The target is a bacterial DUF559 domain-containing protein, possibly just one domain of it: MRYRRIRGTTPEIEAAARRLRANLTPAEATLWEALKGKQLDGFKFRCQHPVEQFILDFYCPSYKLVVEIDGEIHRDRQEYDQARTEKLETLGYRVIRFSNDEVIHNLGDVLERIRAQLRSP

The starting design is a 92-residue minibinder: MNEEKIKEIEKKIEILYKLALEAQESSDDKKVPELLKELEKYAVKDKKKLIKEFKKERGNFDEDEEIDNLDDLIMLLEYKIDKLKEEIEKLQ

Modelled complex:
Amino acid sequence: MRYRRIRGTTPEIEAAARRLRANLTPAEATLWEALKGKQLDGFKFRCQHPVEQFILDFYCPSYKLVVEIDGEIHRDRQEYDQARTEKLETLGYRVIRFSNDEVIHNLGDVLERIRAQLRSP
Amino acid sequence: MNEEKIKEIEKKIEILYKLALEAQESSDDKKVPELLKELEKYAVKDKKKLIKEFKKERGNFDEDEEIDNLDDLIMLLEYKIDKLKEEIEKLQ
């Protein structure tokens, strides 16, 4: 009997996500330290979460909320990010994005904007 | 011959897959305790050990963290299916 993985991932993507969790960027580590352990209003987050062909920077299962940290904004990156967001939204996810600078230098505002997405289920 | 053992493992995979489909079709996280109970009853003898291994292997779970939503439950079930498939590969 063969089964089809319900989340649409492959063993290769699962392994890649594990490696990414071991090697967070400085901005990713900064935000994760504030989200882990249900620190943001008791909501659970996962980091480097695999779904389909994607690995999501941060994910809150209760709201299907995806939080992504974008590196540099330029033309090639913008087209990729838009296509990625559209696919995730088709799958029912809600996506919010922040820059590295926002996370490193304005973490409080980042957290308040994430909290606004989690307000009122 | 390992064929009998492989058949036993394949039966567990089928049960786990059915539980994962049931979780996917459910819209209510309140079903999670029931599905975890079925997991322990039919497919996995030591649920606590499985969850501890899963947390270590697949993520950034806190040690005390419970499996309390359908997405995490599906991740747990698929983790166990993956491990059982690895066992079959070793027997072949």

The site is rich in positive charge. It includes the target's N-terminal loop from Tyr3 to Arg7, helical Glu14, Arg18 and Arg21, loop residues Lys38, Lys44, Arg46, Pro61 and Ser62, and strand residues His49 and Tyr59. The binder meets it mainly with helices 1 and 4 and the loop preceding helix 4. All structures and outcomes are computed, by comparing predicted interfaces, rather than measured.

## Round 1

The binder's asparagine 60 goes to leucine and aspartate 82 to valine. Asn60, in the loop, lies against target Arg21, Trp32, Arg46 and Cys47, hydrogen bonding to the Cys47 backbone; Asp82, on helix 4, forms a salt bridge with target Arg5. The double mutation compromises predicted affinity. No reliable pose emerges. Either lost polar interaction could be responsible.

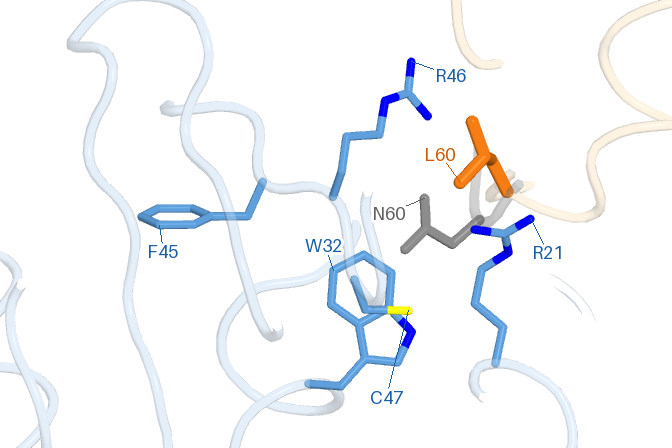
Asparagine 60 to leucine near target Arg21, Trp32, Arg46 and Cys47, with the old side chain gray, the new orange and target residues blue. In every panel, a dashed line is a polar contact in that particular model; a bond that most other predictions lack is treated as absent in the text.

## Round 2

Leucine 21 goes to tryptophan and glutamate 65 to arginine. On helix 1, Leu21 touches target Ile6, while the loop's Glu65 pairs with target Lys44 and Arg46. Relative to the current lead, still the starting design, the swaps weaken the modelled association. The pose is uncertain; charge repulsion and added bulk are both plausible causes.

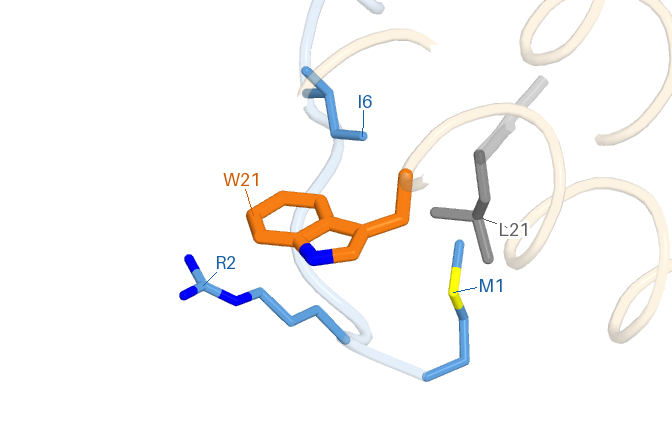
Leucine 21 to tryptophan, with target Met1, Arg2 and Ile6.

## Round 3

Glycine 59 goes to aspartate. This loop glycine only grazes target Arg21. The swap makes the design a far better predicted binder, and it becomes the current lead. Asp59 rests against that arginine and forms a salt bridge, probably supplying a charge partner that glycine cannot. Elsewhere, binder Gln24 gains a hydrogen bond to the target's Ile6 backbone and binder Asp29 to target Ser62, although binder Glu57 loses its bridge to target Arg18.

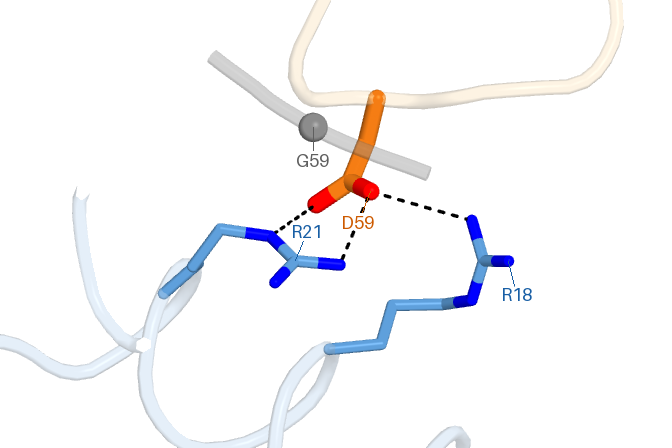
Glycine 59 to aspartate, with target Arg18 and Arg21.

## Round 4

Lysine 85 goes to glutamate on helix 4, where the lysine has only marginal contact with target Tyr3. Variant and lead are predicted to bind about equally, so Lys85 stays. The glutamate is just as peripheral, which may be why reversing the charge matters little here.

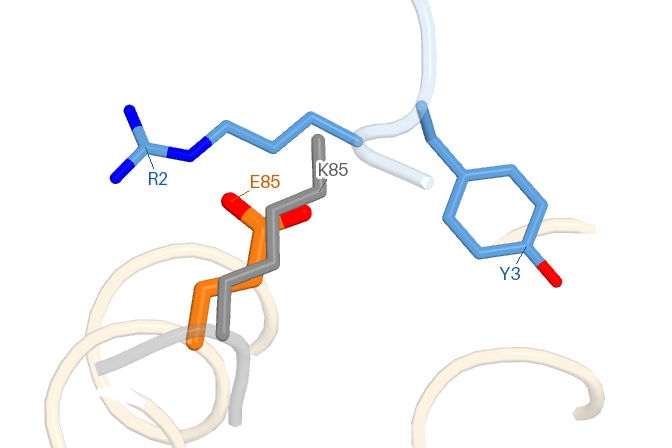
Lysine 85 to glutamate, with target Arg2 and Tyr3.

## Round 5

Glutamate 65 and glutamate 78 each go to arginine. Glu65 bridges to target Lys44 and Arg46; Glu78, on helix 4, bridges to target Arg5 and Arg7 and hydrogen bonds to the backbone of Ile6 and Arg7. The mutations severely compromise predicted affinity. The binder shifts, Arg65 has no lasting partner, and Arg78 moves to target Ile6, Gly8 and Thr9. Positive charge probably suits these basic patches poorly, though the swaps' effects cannot be separated.

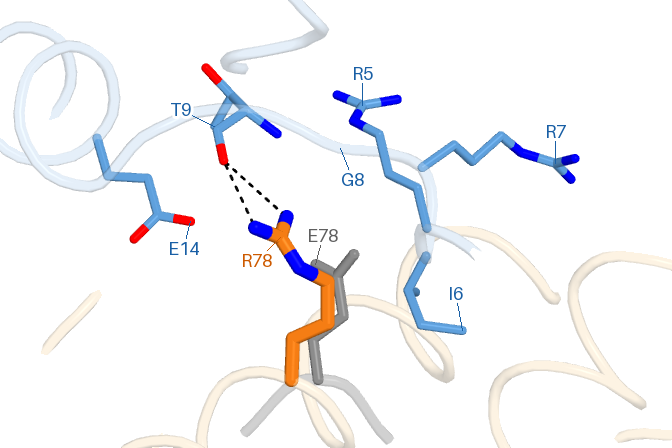
Glutamate 78 to arginine, with target Arg5 through Thr9 and Glu14.

## Round 6

Glutamate 57 goes to methionine and aspartate 82 to alanine. Glu57, on helix 3, now just brushes target Arg18, and Asp82 pairs with target Arg5. Relative to the current lead, the modelled association weakens greatly. In an altered pose, Met57 meets target Glu14 and Ala82 loses steady contact. The missing Arg5 bridge may contribute, but so may the methionine.

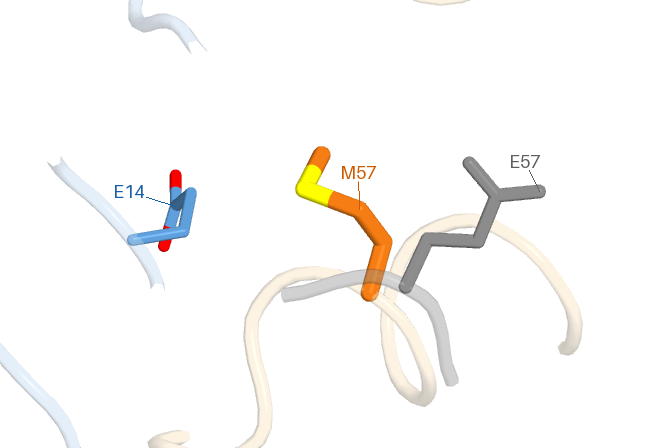
Glutamate 57 to methionine near target Glu14, with the old binder superimposed on the new pose.

## Round 7

Aspartate 71 goes to tryptophan. On helix 4, Asp71 sits against target Tyr59 and Pro61 and hydrogen bonds to the tyrosine. The swap yields a much poorer predicted binder. Trp71 keeps these partners and adds target Ile6, His49 and Val51, but the binder moves, and its Tyr17 and Leu21 leave Ile6. The large ring seems to gain local packing at the expense of the overall fit.

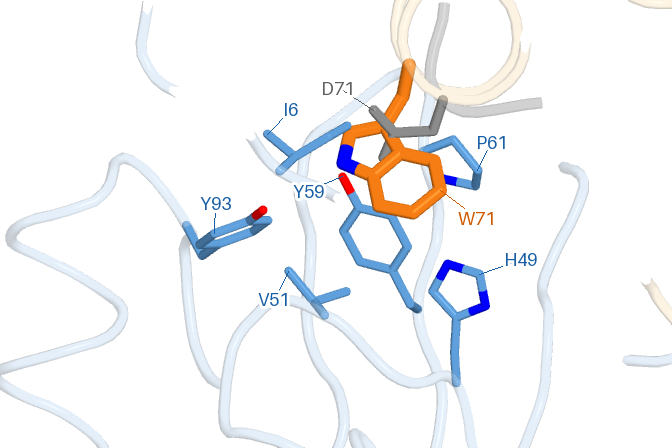
Aspartate 71 to tryptophan, with target Ile6, His49, Val51, Tyr59 and Pro61.

## Round 8

Isoleucine 13 goes to leucine on helix 1. In the current lead, Ile13 has no persistent target contact. Set against that lead, the variant is expected to bind far more weakly. Leu13 makes no steady contact either, so the contacts leave this result unexplained.

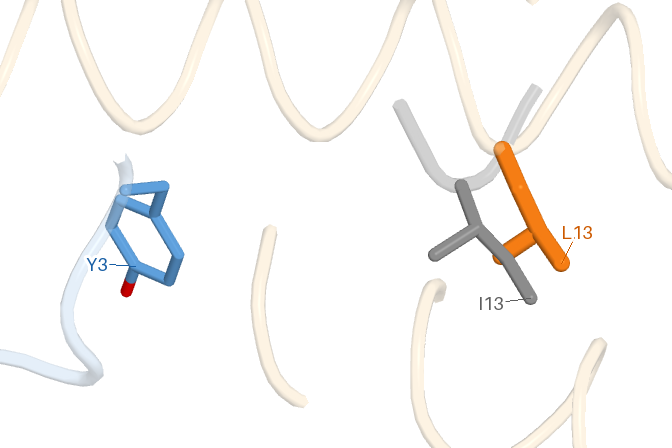
Isoleucine 13 to leucine, with target Tyr3.

## Round 9

Methionine 75 goes to lysine. Met75, on helix 4, nestles against target Arg7 and His49. The mutation sharply lowers predicted affinity. Lys75 keeps His49 and hydrogen bonds to the target's Pro50 backbone, but leaves Arg7. A positive side chain is probably a poor replacement for neutral packing beside an arginine.

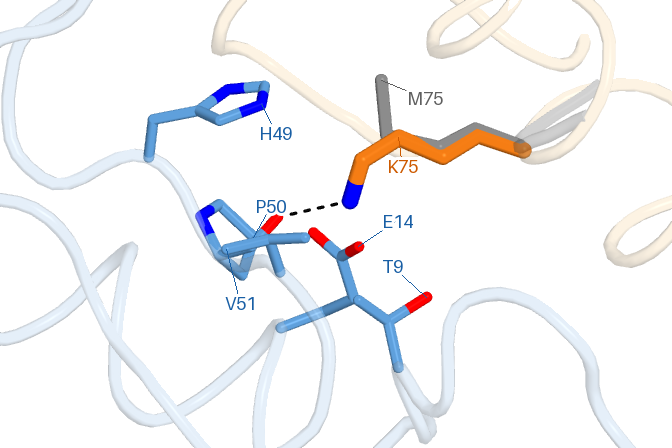
Methionine 75 to lysine near target His49 and Pro50, with the old binder superimposed on the new pose.

## Round 10

Glutamate 78 goes to glutamine. Glu78 engages the target's Arg5 and Arg7 side chains and the nearby backbone. Relative to the current lead, this greatly weakens the modelled association. Gln78 still touches Arg5 and hydrogen bonds to the Ile6 backbone, but the salt bridges and the bond to the Arg7 backbone disappear. Since glutamine is nearly the same shape, the negative charge appears to be what matters.

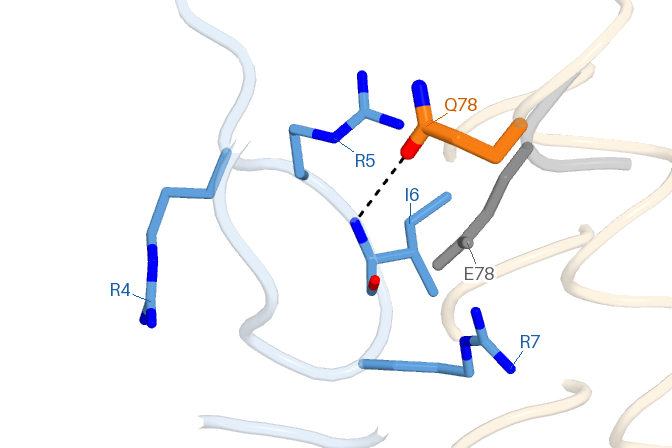
Glutamate 78 to glutamine, with target Arg4 through Arg7.

## Round 11

Aspartate 29 goes to methionine and glutamate 65 to lysine. Asp29, on helix 2, hydrogen bonds to target Ser62, and Glu65 pairs with target Lys44 and Arg46. The result is a far poorer predicted binder, with no dependable pose. Position 65 again turns positive beside positive neighbors, a likely liability, but the change at 29 confounds that reading.

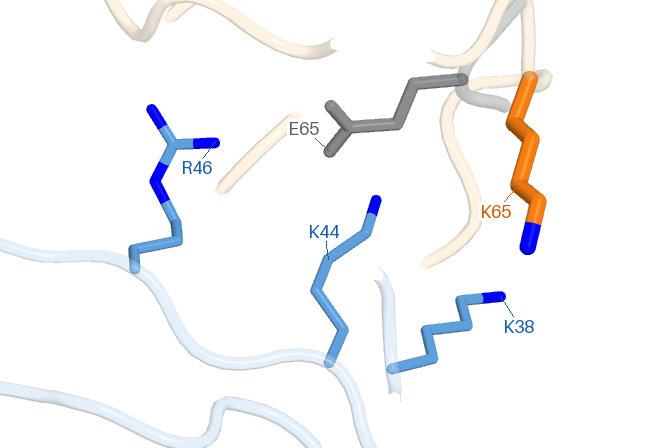
Glutamate 65 to lysine, with target Lys38, Lys44 and Arg46.

## Round 12

Aspartate 59 goes to isoleucine and aspartate 72 to glutamate. Asp59 pairs with target Arg21; Asp72, on helix 4, with target Lys44 and Arg46. This variant is predicted to bind much more weakly than the lead. Glu72 preserves its bridges, whereas Ile59 trades Arg21 for contact with target Ala22. Losing the charge at 59 would fit round 3, though the longer acid at 72 may also play a part.

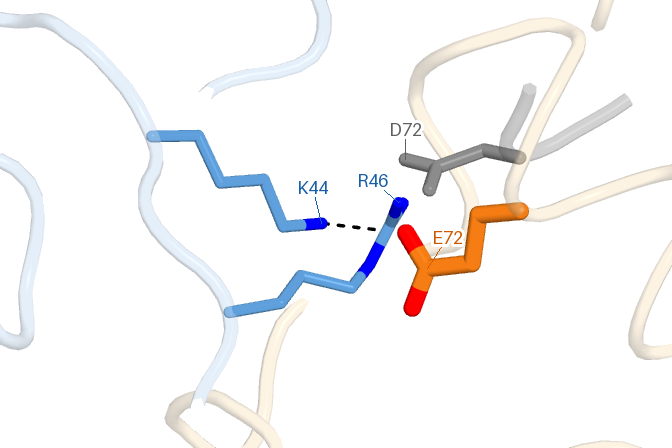
Aspartate 72 to glutamate, with target Lys44 and Arg46.

## Round 13

Aspartate 82 goes to tyrosine, this time with no other swap. Asp82 forms a salt bridge with target Arg5. The mutation reduces predicted affinity. Tyr82 finds no stable partner, and binder Glu78 stops resting against Arg5. The aspartate probably helps hold that arginine in place, consistent with the valine and alanine variants.

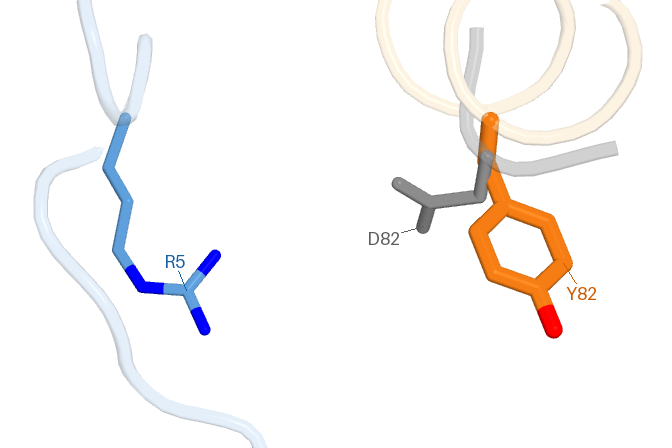
Aspartate 82 to tyrosine, with target Arg5.

## Round 14

Glutamate 78 goes to threonine. The glutamate links target Arg5, Arg7 and the backbone between them. Relative to the current lead, the modelled association is much weaker. The pose changes, and Thr78 scarcely reaches target Ile6. Short and neutral, it apparently offers neither the reach nor the charge this loop needs.

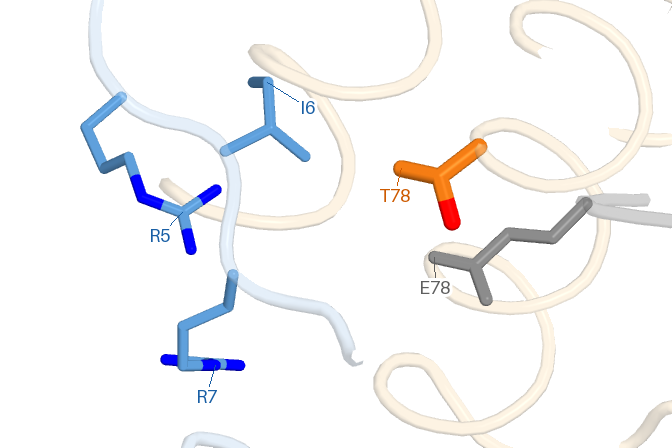
Glutamate 78 to threonine, with target Arg5, Ile6 and Arg7.

## Round 15

Asparagine 60 goes to aspartate and aspartate 62 to glutamate, both in the loop. Asn60 touches target Arg21, and its backbone hydrogen bonds to target Arg46; Asp62 has no lasting contact. Together the swaps make a better predicted binder, which becomes the current lead and retains Asp59. Asp60 keeps the asparagine's contacts and adds a salt bridge to Arg21, while Glu62 remains unengaged. That bridge is a plausible cause, but neither swap is tested alone.

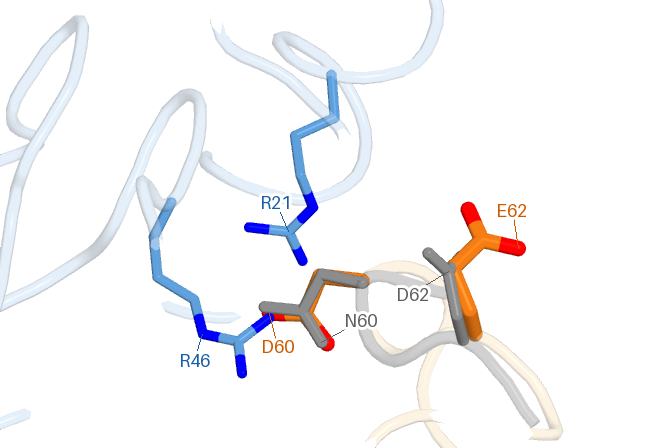
Asparagine 60 to aspartate and aspartate 62 to glutamate, with target Arg21 and Arg46.

## Round 16

Phenylalanine 61 goes to serine and glutamate 78 to tyrosine. The loop's Phe61 lies against target Arg46, and Glu78 bridges to target Arg5 and Arg7. Compared with the new lead, the variant is expected to bind far less tightly. The binder is displaced, Ser61 loses steady contact, and Tyr78 touches target Arg5 and Gly8 without salt bridges. Earlier losses at 78 suggest a cause, leaving Phe61's own contribution unknown.

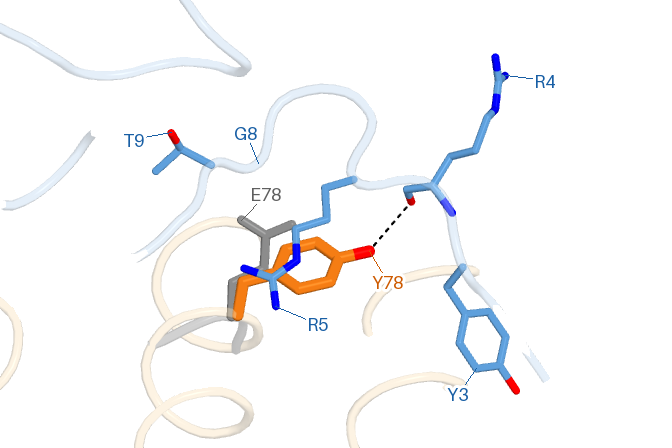
Glutamate 78 to tyrosine near target Arg5 and Gly8, with the old binder superimposed on the new pose.

## Round 17

Methionine 75 goes to tyrosine. Met75 fits against target Arg7 and His49. The mutation strongly compromises predicted affinity. Tyr75 keeps the same partners, but binder Asp71 loses a hydrogen bond it makes to His49 in the lead. The rigid ring may crowd its neighbors. Taken with the lysine result, this suggests a preference for a side chain both flexible and neutral.

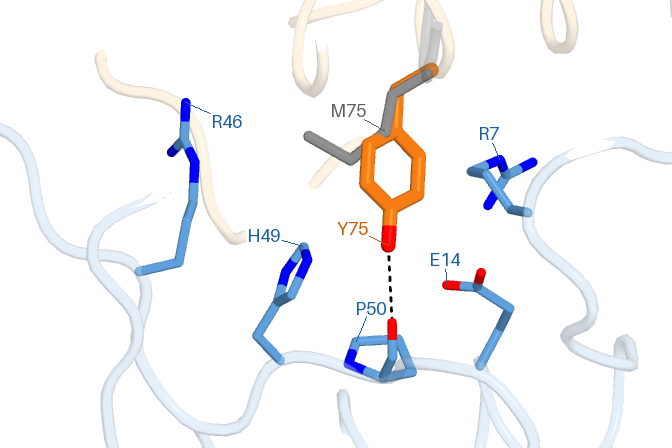
Methionine 75 to tyrosine, with target Arg7, Arg46, His49 and Pro50.

## Round 18

Glutamate 14 goes to phenylalanine and asparagine 69 to arginine. Glu14, on helix 1, only skims target Tyr3, and the loop's Asn69 touches target Pro61. Relative to the current lead, the swaps greatly weaken the modelled association. Phe14 finds no regular partner. Arg69 keeps Pro61 and hydrogen bonds to target Ser62, but approaches target Arg46, while binder Asp29 loses Ser62. Repulsion and competition for the serine may contribute, though the phenylalanine cannot be excluded.

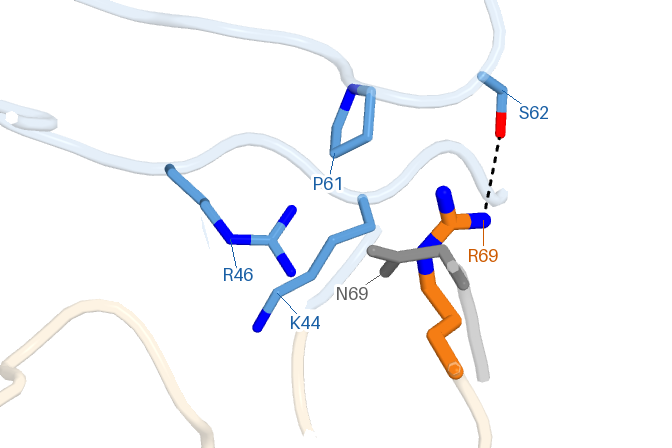
Asparagine 69 to arginine, with target Lys44, Arg46, Pro61 and Ser62.

## Round 19

Lysine 85 goes to glutamate again, now in a lead carrying Asp60 and Glu62. Lys85 still barely reaches target Tyr3. Here the swap makes a much poorer predicted binder. Glu85 gains a salt bridge to target Arg2, but binder Asp59 loses target Arg18 and Arg21, and binder Asp29 loses target Ser62. A peripheral bridge may draw the binder off more useful contacts. Since the same swap changes little in round 4, any such effect seems to depend on the rest of the sequence.

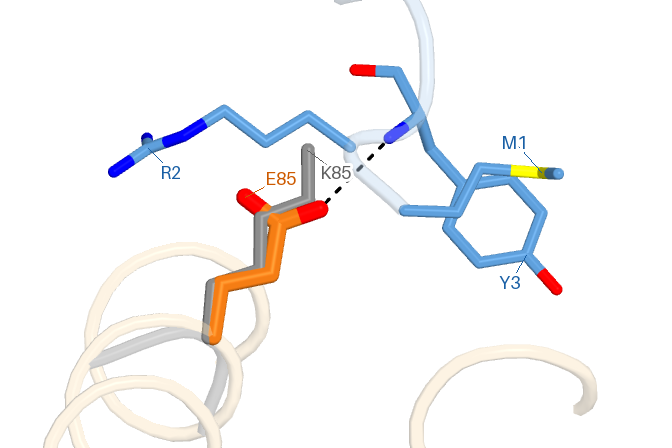
Lysine 85 to glutamate near target Met1, Arg2 and Tyr3, with the old binder superimposed on the new pose.

## What the target wants

The best design overall comes from round 15 and carries glycine 59 to aspartate, asparagine 60 to aspartate and aspartate 62 to glutamate. It has a confidently modelled interface and is predicted to bind far better than the start: MNEEKIKEIEKKIEILYKLALEAQESSDDKKVPELLKELEKYAVKDKKKLIKEFKKERDDFEEDEEIDNLDDLIMLLEYKIDKLKEEIEKLQ

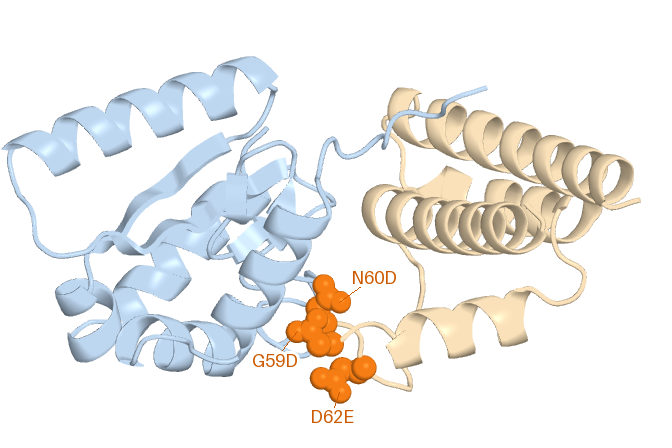
The whole final complex, with the target pale blue, the binder pale orange and side chains that differ from the start as orange spheres.

The predictions favor acids placed directly against the target's basic residues. The clearest cases are binder Asp59 at target Arg21, binder Glu78 at target Arg5 and Arg7, and binder Asp82 at Arg5. Binder Asp60 also pairs with Arg21, and binder Glu65, Asp68 and Asp72 serve the target's Lys38, Lys44 and Arg46 patch, though none of these is tested in isolation.

Among the charges, the models prefer a small polar residue at binder position 71 and flexible, neutral methionine at 75, both beside target His49. Binder Tyr17, Leu21 and Ile74 cover target Ile6, and binder Phe61 lies on target Arg46. Binder Ile13, touching target Tyr3 in the final model, is worth keeping for reasons that remain unclear.

The predictions argue against neutralizing the paired acids, placing lysine or arginine beside the basic patches, and putting large rings at 71 or 75. A new contact, even a salt bridge, can accompany weaker predicted binding when established contacts give way.